The target was an SRPBCC domain-containing protein from Alphaproteobacteria.

Target sequence: MRTLQKTLEIDAPPREVWRVLTNPELVREWAAAYEDGLSIRTSWREGEAVVWRSPDGSTRASGAVAAFQPERLLKFDYTHALVADGCAFSESFEITAANSNTVLSMTSGPLNEAAFNALMERAEEALREIKSLAEESAQIRRGR

Starting minibinder sequence: SVKDLISSMEELIKDVDDPEVKKIYEILKEAEDSDSDEEALKKLREKLSDKQIDLLSKVLYDELKKNGKSGSEFFTQMLFLNSLAAS

Backbone model:
């Protein structure tokens, strides 16, 4: 079992990075790294459900919002309803302000070797998209 | 259901020409032939080794990728298998 961890610097303020992580329309854009048309459904309240759905309506992943701390921490605990032993793995996004920029850290685990390798490739692509969206949004806001 | 998940995994690996994958396939068939989801799950936990779970995970990813379906369809199956390995 392994833990996936990636950290990157984003030339955007924490507010913009948080918006990209939590606005469902923007989430749809970076979640495409996992599957085209993948969408998030959640109330964003701690302890309440999170569901990721494919464009055909199938549930791809489900769990609970383990932490929702605006501009600081977003965490999901993913479970499989048919395996009663609780959390299959967790995924967290931690935002740290660095002057006017952001350091974003993503952590996912525990993962078996095949899951780690599959998610690493997809997570890298998703993180690049999160960065691009946040930086473009920050530029647009500055220009207005 | 557990049986539905087992059946979907079987369909993806049934034609893979690998002796170790065929052993996993037979374990999946045996677990699917259980009286309940609880018994099917118990058989999977007892009969699948960590190495077999890793191999199954890799083969499922490869087969879904061939069909352009590798994304979150794989993620659903991986949540299930990762839960088995974690317990």
């Amino acid at each position: 079992m392994r833990t996936l961890q990636k950290t990157l610097e984003i030339d955007a303020p924490p507010r913009e990075v948080w918006r990209v992580l939590t606005n469902p329309e923007l989430v749809r854009e970076w979640a495409a790294a996992y599957e085209d048309g993948l969408s998030i459904r959640t109330s964003w309240r701690e302890g309440e459900a999170v569901v990721w759905r494919s464009p055909d309506g199938s549930t791809r992943a489900s769990g609970a919002v383990a932490a929702f701390q605006p501009e600081r921490l977003l965490k999901f605990d993913y479970t499989h309803a048919l395996v009663a032993d609780g959390c299959a793995f967790s995924e967290s996004f931690e935002i740290t302000a660095a002057n006017s920029n952001t350091v974003l850290s993503m952590t996912s685990g525990p993962l078996n070797e095949a899951a780690f390798n599959a998610l690493m490739e997809r997570a890298e692509e998703a993180l690049r998209e999160i960065k691009s969206l946040a930086e473009e949004s920050a530029q647009i806001r500055r220009g207005r | 259901s557990v049986k539905d998940l087992i059946s979907s995994m079987e369909e993806l690996i049934k034609d893979v020409d690998d002796p170790e994958v065929k052993k996993i396939y037979e374990i999946l068939k045996e677990a699917e032939d259980s009286d309940s989801d609880e018994e099917a799950l118990k058989k999977l936990r007892e009969k699948l080794s960590d190495k077999q779970i890793d191999l199954l995970s890799k083969v499922l990813y490869d087969e879904l990728k061939k069909n352009g379906k590798s994304g979150s369809e794989f993620f659903t199956q991986m949540l299930f298998l990762n839960s088995l390995a974690a317990s």

All structures and outcomes described here were predicted by computation, not measured.

Where F75L and A86V were made, the binder's predicted affinity climbed. In binder helix 5, Phe75 had rested against the target's Ala61, Phe89 and Leu119. Leu75 kept Leu119 but otherwise turned to Tyr34, Ala118 and Arg122, while Val86 firmed up a marginal contact with the target's Met1. Either change in nonpolar packing could have helped, and both were carried forward.

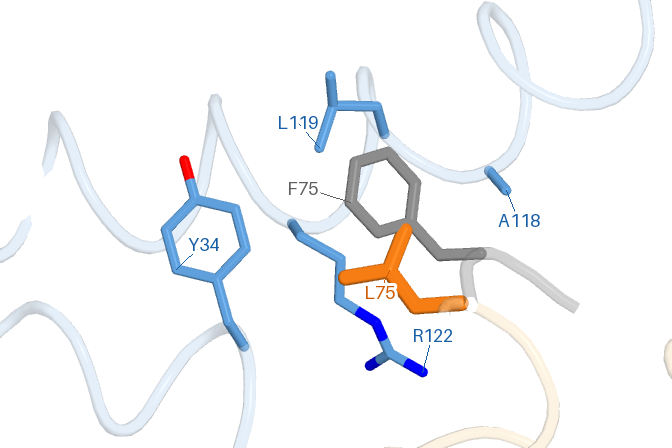
F75L, with the old binder laid onto the new pose, shows the old side chain in gray, the new in orange and target Tyr34, Ala118, Leu119 and Arg122 in blue. Throughout, dashed lines are the polar contacts of just the one model drawn; the discussion ignores those that don't recur across predictions.

The binder with R45K and L79M was predicted to outbind the running best. In helix 3, Lys45 gave up arginine's salt bridge to the target's Asp85. Met79 retained leucine's contact with the target's Phe89 and also reached Leu111, so its longer, flexible side chain was the likelier source of the gain. Both mutations were kept.

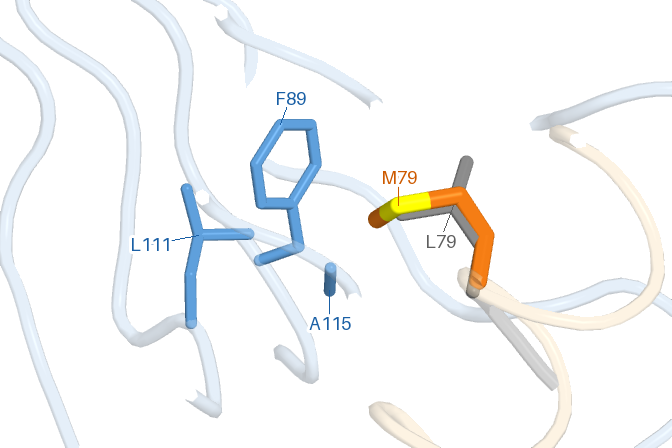
L79M is shown with target Phe89, Leu111 and Ala115.

Evaluated next, K45H with N82I gave far weaker predicted binding, and the binder could not be placed reliably. Its Lys45 had only grazed the target's Val83, but Asn82 had hydrogen-bonded to the backbone of target Pro110 and Asn112. An isoleucine side chain cannot make such bonds, which may explain the loss.

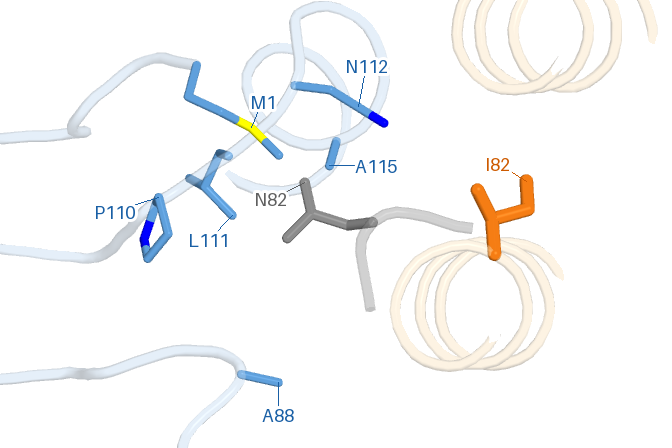
N82I is overlaid on the earlier pose near target Pro110, Leu111 and Asn112.

In the predictions, L75A with L84V seemed to hurt binding badly, leaving no dependable arrangement of the complex. The binder's Leu75 had covered target Tyr34, Ala118 and Leu119, and its Leu84 had met Val83. Shortening both leucines presumably removed too much hydrophobic contact.

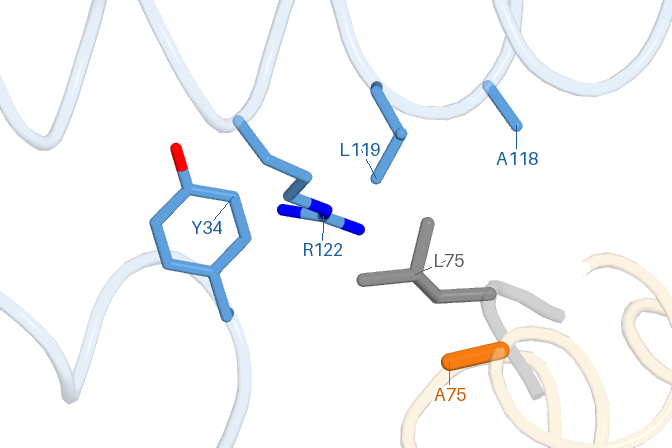
L75A is shown with target Tyr34, Ala118, Leu119 and Arg122.

Under L41N and L75F, modelled affinity moved sharply downward. In binder helix 3, polar Asn41 all but lost leucine's hold on the target's nonpolar Leu82 and Val83. Phe75 kept leucine's partners and added Arg122, but the salt bridge from binder Lys65 to target Glu121 disappeared. Either mutation could have been responsible.

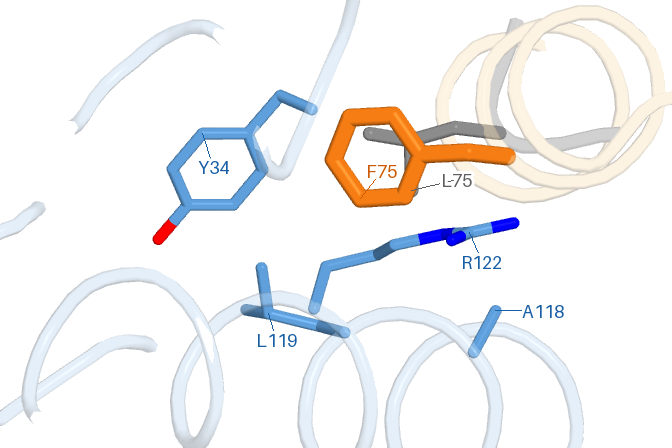
L75F is shown with target Tyr34, Ala118, Leu119 and Arg122.

Where V2F and L5A were introduced into helix 1, computed affinity was roughly preserved. Phe2 lost valine's contact with the target's Leu82, and position 5 had no lasting contact before or after. This end of the binder apparently contributed little, and the running best stayed unchanged.

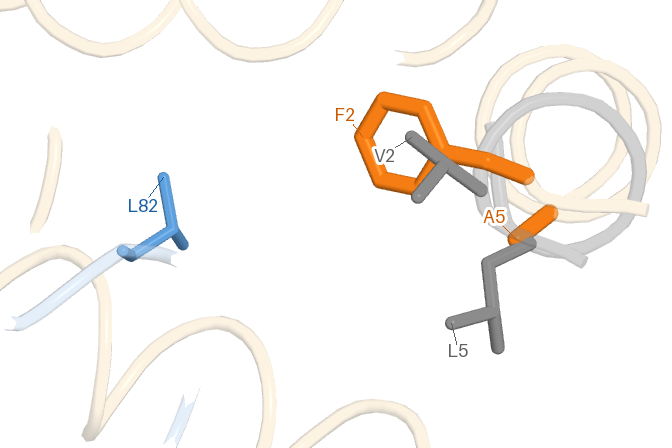
V2F and L5A are shown with target Leu82.

The binder with L75M and V86F underperformed the running best in the prediction. Met75 kept the target's Ala118 and Leu119 but lost Tyr34. Phe86 spread over target Met1, Pro110, Leu111 and Asn112, far beyond valine's light touch, while binder Met79 lost Leu111. The added bulk may have displaced useful packing.

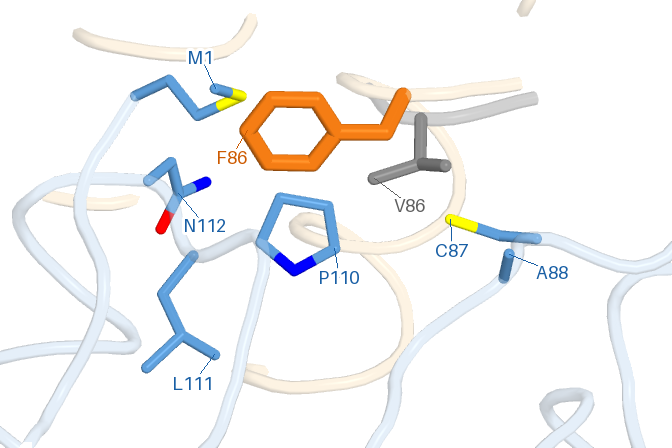
V86F is shown with target Met1, Pro110, Leu111 and Asn112.

With S1V and S83D evaluated together, the binder was expected to bind far more weakly. Its first residue made no persistent target contact in either form. In helix 5, Asp83 kept serine's contact with the target's His80 but exchanged Val83 for Ala88. Burying a carboxylate against this largely nonpolar surface was probably costly.

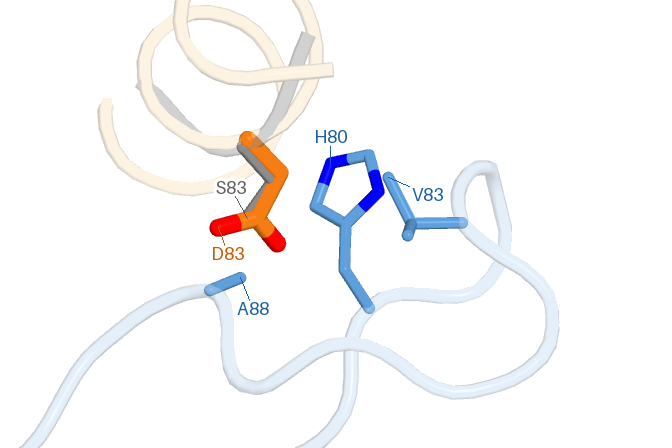
S83D is shown with target His80, Val83 and Ala88.

The pairing of Y61E and N82Q appeared very harmful to predicted binding, and no trustworthy binding mode emerged. In binder helix 4, Tyr61 had lain against the target's Asn117 and Ala118 and hydrogen-bonded to Glu121. Glutamate removed the ring and could have repelled Glu121, while glutamine lengthened the amide that had gripped the target's backbone.

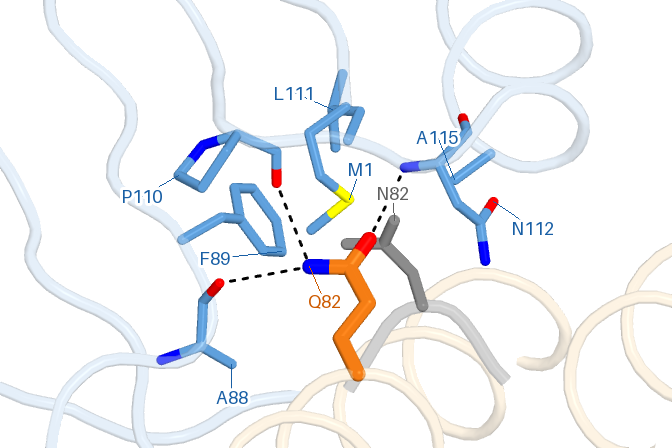
N82Q is shown with target Pro110, Leu111, Asn112 and Ala115.

Under F80L and L81D, predicted affinity fell steeply and the binder's position became uncertain. Its Phe80 had covered the target's His80, Leu82 and Val83, whereas Leu81 had merely brushed Asn112. The loss of the ring, a new charge in the main binding helix, or both could have been to blame.

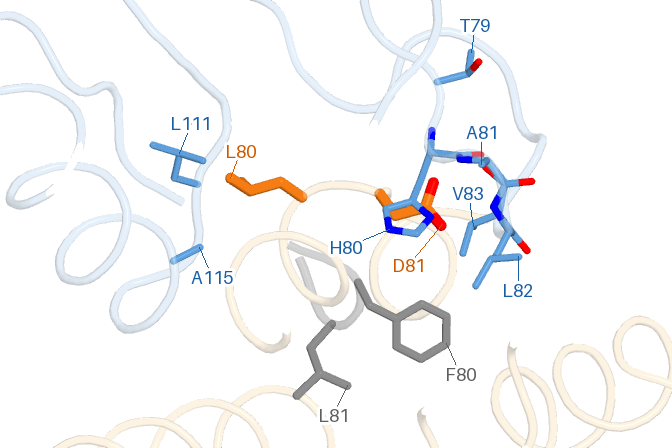
F80L and L81D are overlaid on the earlier pose near target His80, Leu82, Val83 and Leu111.

Where L75F and N82Y were combined, modelled affinity dropped heavily, again without a credible placement. Both put rings into helix 5 where smaller residues had fitted. Tyrosine was probably too large to reproduce Asn82's bonds to the backbone of target Pro110 and Asn112.

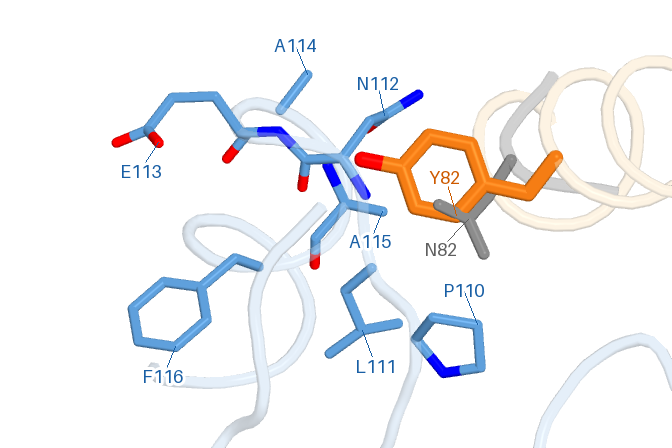
N82Y is overlaid on the earlier pose beside target Pro110 through Phe116.

The binder with L75Y and N82Q was predicted to fall far short of the running best. Gln82 preserved asparagine's backbone hydrogen bonds but lost the target's Ala115, and Tyr75 lost Ala118. Binder Met78 and Met79 also shed contacts, suggesting that the larger residues kept helix 5 from seating closely even with those bonds intact.

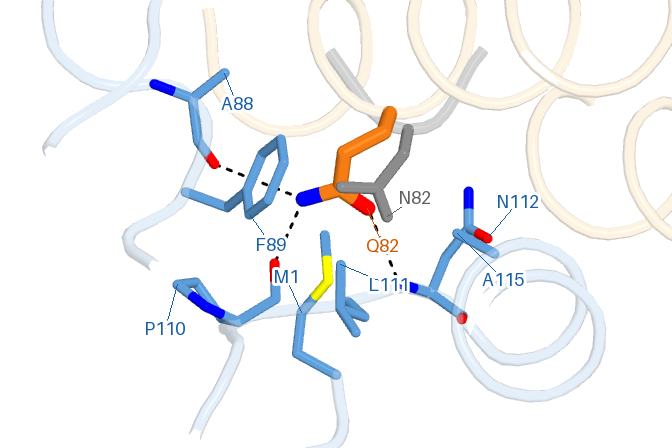
N82Q is shown with target Pro110, Leu111, Asn112 and Ala115.

On evaluation, F80Y with A85L gave much weaker computed binding. Binder Leu85 reached the target's Met1 and Asn112, where alanine had only skimmed Met1. Tyr80, however, kept His80 and lost Leu82 and Val83, perhaps because its hydroxyl suited that hydrophobic patch poorly.

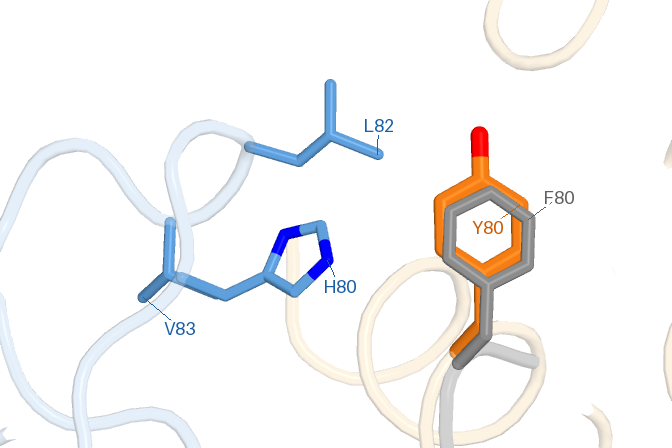
F80Y is shown with target His80, Leu82 and Val83.

S72R with F80L looked strongly detrimental to modelled binding. In the loop before helix 5, Ser72 had sat against the target's Glu35. Arg72 formed a salt bridge with target Asp56 and a backbone hydrogen bond with Arg60, but brought its charge close to that arginine's. Leu80 lost the target's Leu82 and Val83, so repulsion and poorer packing may both have counted.

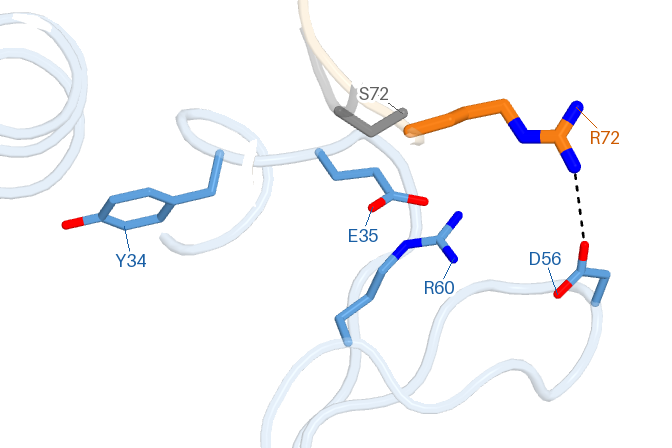
S72R is shown with target Tyr34, Glu35, Asp56 and Arg60.

Under Y61M and F80Y, expected affinity moved far downward. Binder Met61 kept the target's Asn117 and Ala118 but lacked tyrosine's ring and its bond to Glu121. Tyr80 held only target Leu82, and binder residues 75, 78 and 79 each lost packing. Once more, a replacement for Phe80 covered less of its patch.

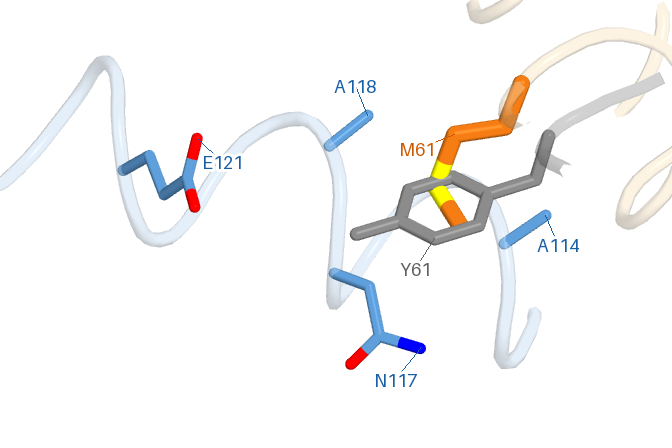
Y61M is shown with target Ala114, Asn117, Ala118 and Glu121.

Where D54E and Y61F were made in helix 4, predicted affinity climbed greatly. Asp54 had made no stable contact, but the longer Glu54 lay against target Asn112, Glu113 and Ala114 and hydrogen-bonded to the backbone of the latter two. Backbone amides at the start of a helix are good partners for a carboxylate. Phe61 gave up the bond to target Glu121 and settled over Ala114, Ala115 and Ala118, a surface suited to a nonpolar ring. The binder also shifted, its Lys69 gaining a salt bridge to target Glu125 and a backbone hydrogen bond with Asp36. Both mutations were carried forward, their separate shares unknown.

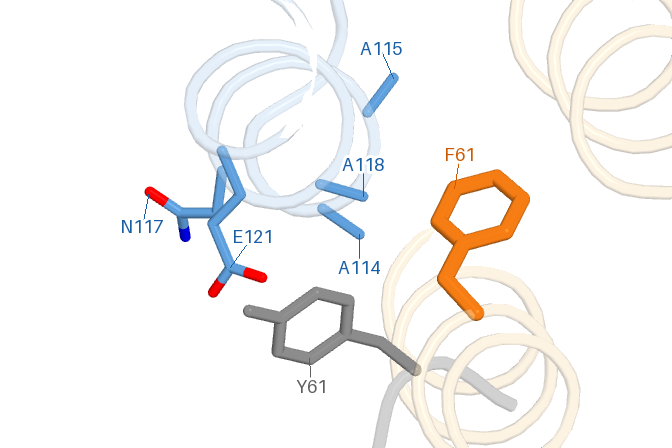
Y61F is shown with target Ala114, Ala115, Asn117, Ala118 and Glu121.

The binder with F61V and S70K was predicted to underperform the running best by a wide margin. Val61 scarcely reached the alanines that phenylalanine had covered. In the binder's loop, Ser70 had been at the fringe of target Asp36, whereas Lys70 pressed against the like-charged Arg122. Neighboring Lys69 lost its new contacts. Reduced packing and repulsion were both plausible causes.

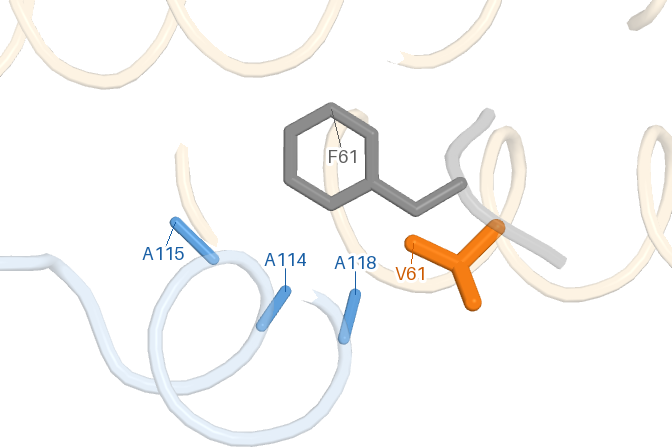
F61V is shown with target Ala114, Ala115 and Ala118.

The best design overall carried R45K, D54E, Y61F, F75L, L79M and A86V. It was predicted to bind far better than the starting binder, through a confidently modelled interface.

Final sequence: SVKDLISSMEELIKDVDDPEVKKIYEILKEAEDSDSDEEALKKLKEKLSDKQIELLSKVLFDELKKNGKSGSEFLTQMMFLNSLAVS

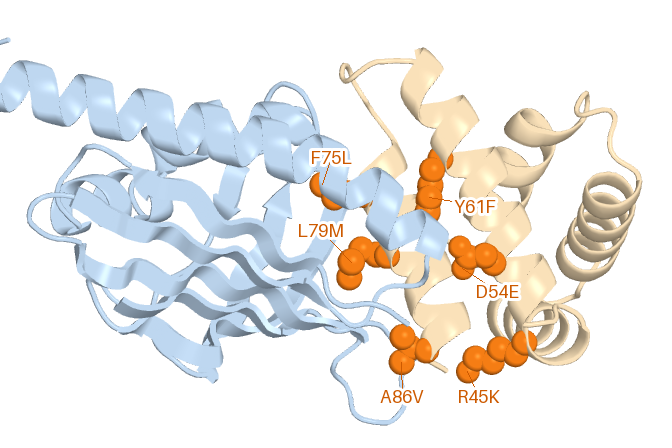
The final complex shows the target in pale blue, the binder in pale orange and side chains changed from the start as orange spheres.

Although the mutations were always tested in pairs, the predictions favored a consistent pattern, centered on a mostly hydrophobic face of binder helix 5. Leucine was preferred at 75, finally lying against target Tyr34, Leu38 and Arg60, with methionine at 79 against Tyr78 and Phe89. Binder Phe74 and Met78 covered the target helix around Ala115 and Ala118. Phenylalanine at 80, a small neutral serine at 83 and leucines at 41 and 84 met the target's loop around His80 and Leu82.

The favored polar groups were those with the right reach: Asn82 for the backbone of target Pro110 and Asn112, and Glu54 for that of Glu113 and Ala114. Nearby, phenylalanine at 61 suited the target's alanine patch, while binder Lys65 and Lys69 paired with Glu121 and Glu125. The predictions argued against replacing Asn82 or Phe80, shrinking position 61, using alanine or aromatic residues at 75, introducing aspartate at 81 or 83, and placing positive charge beside the target's Arg60 or Arg122.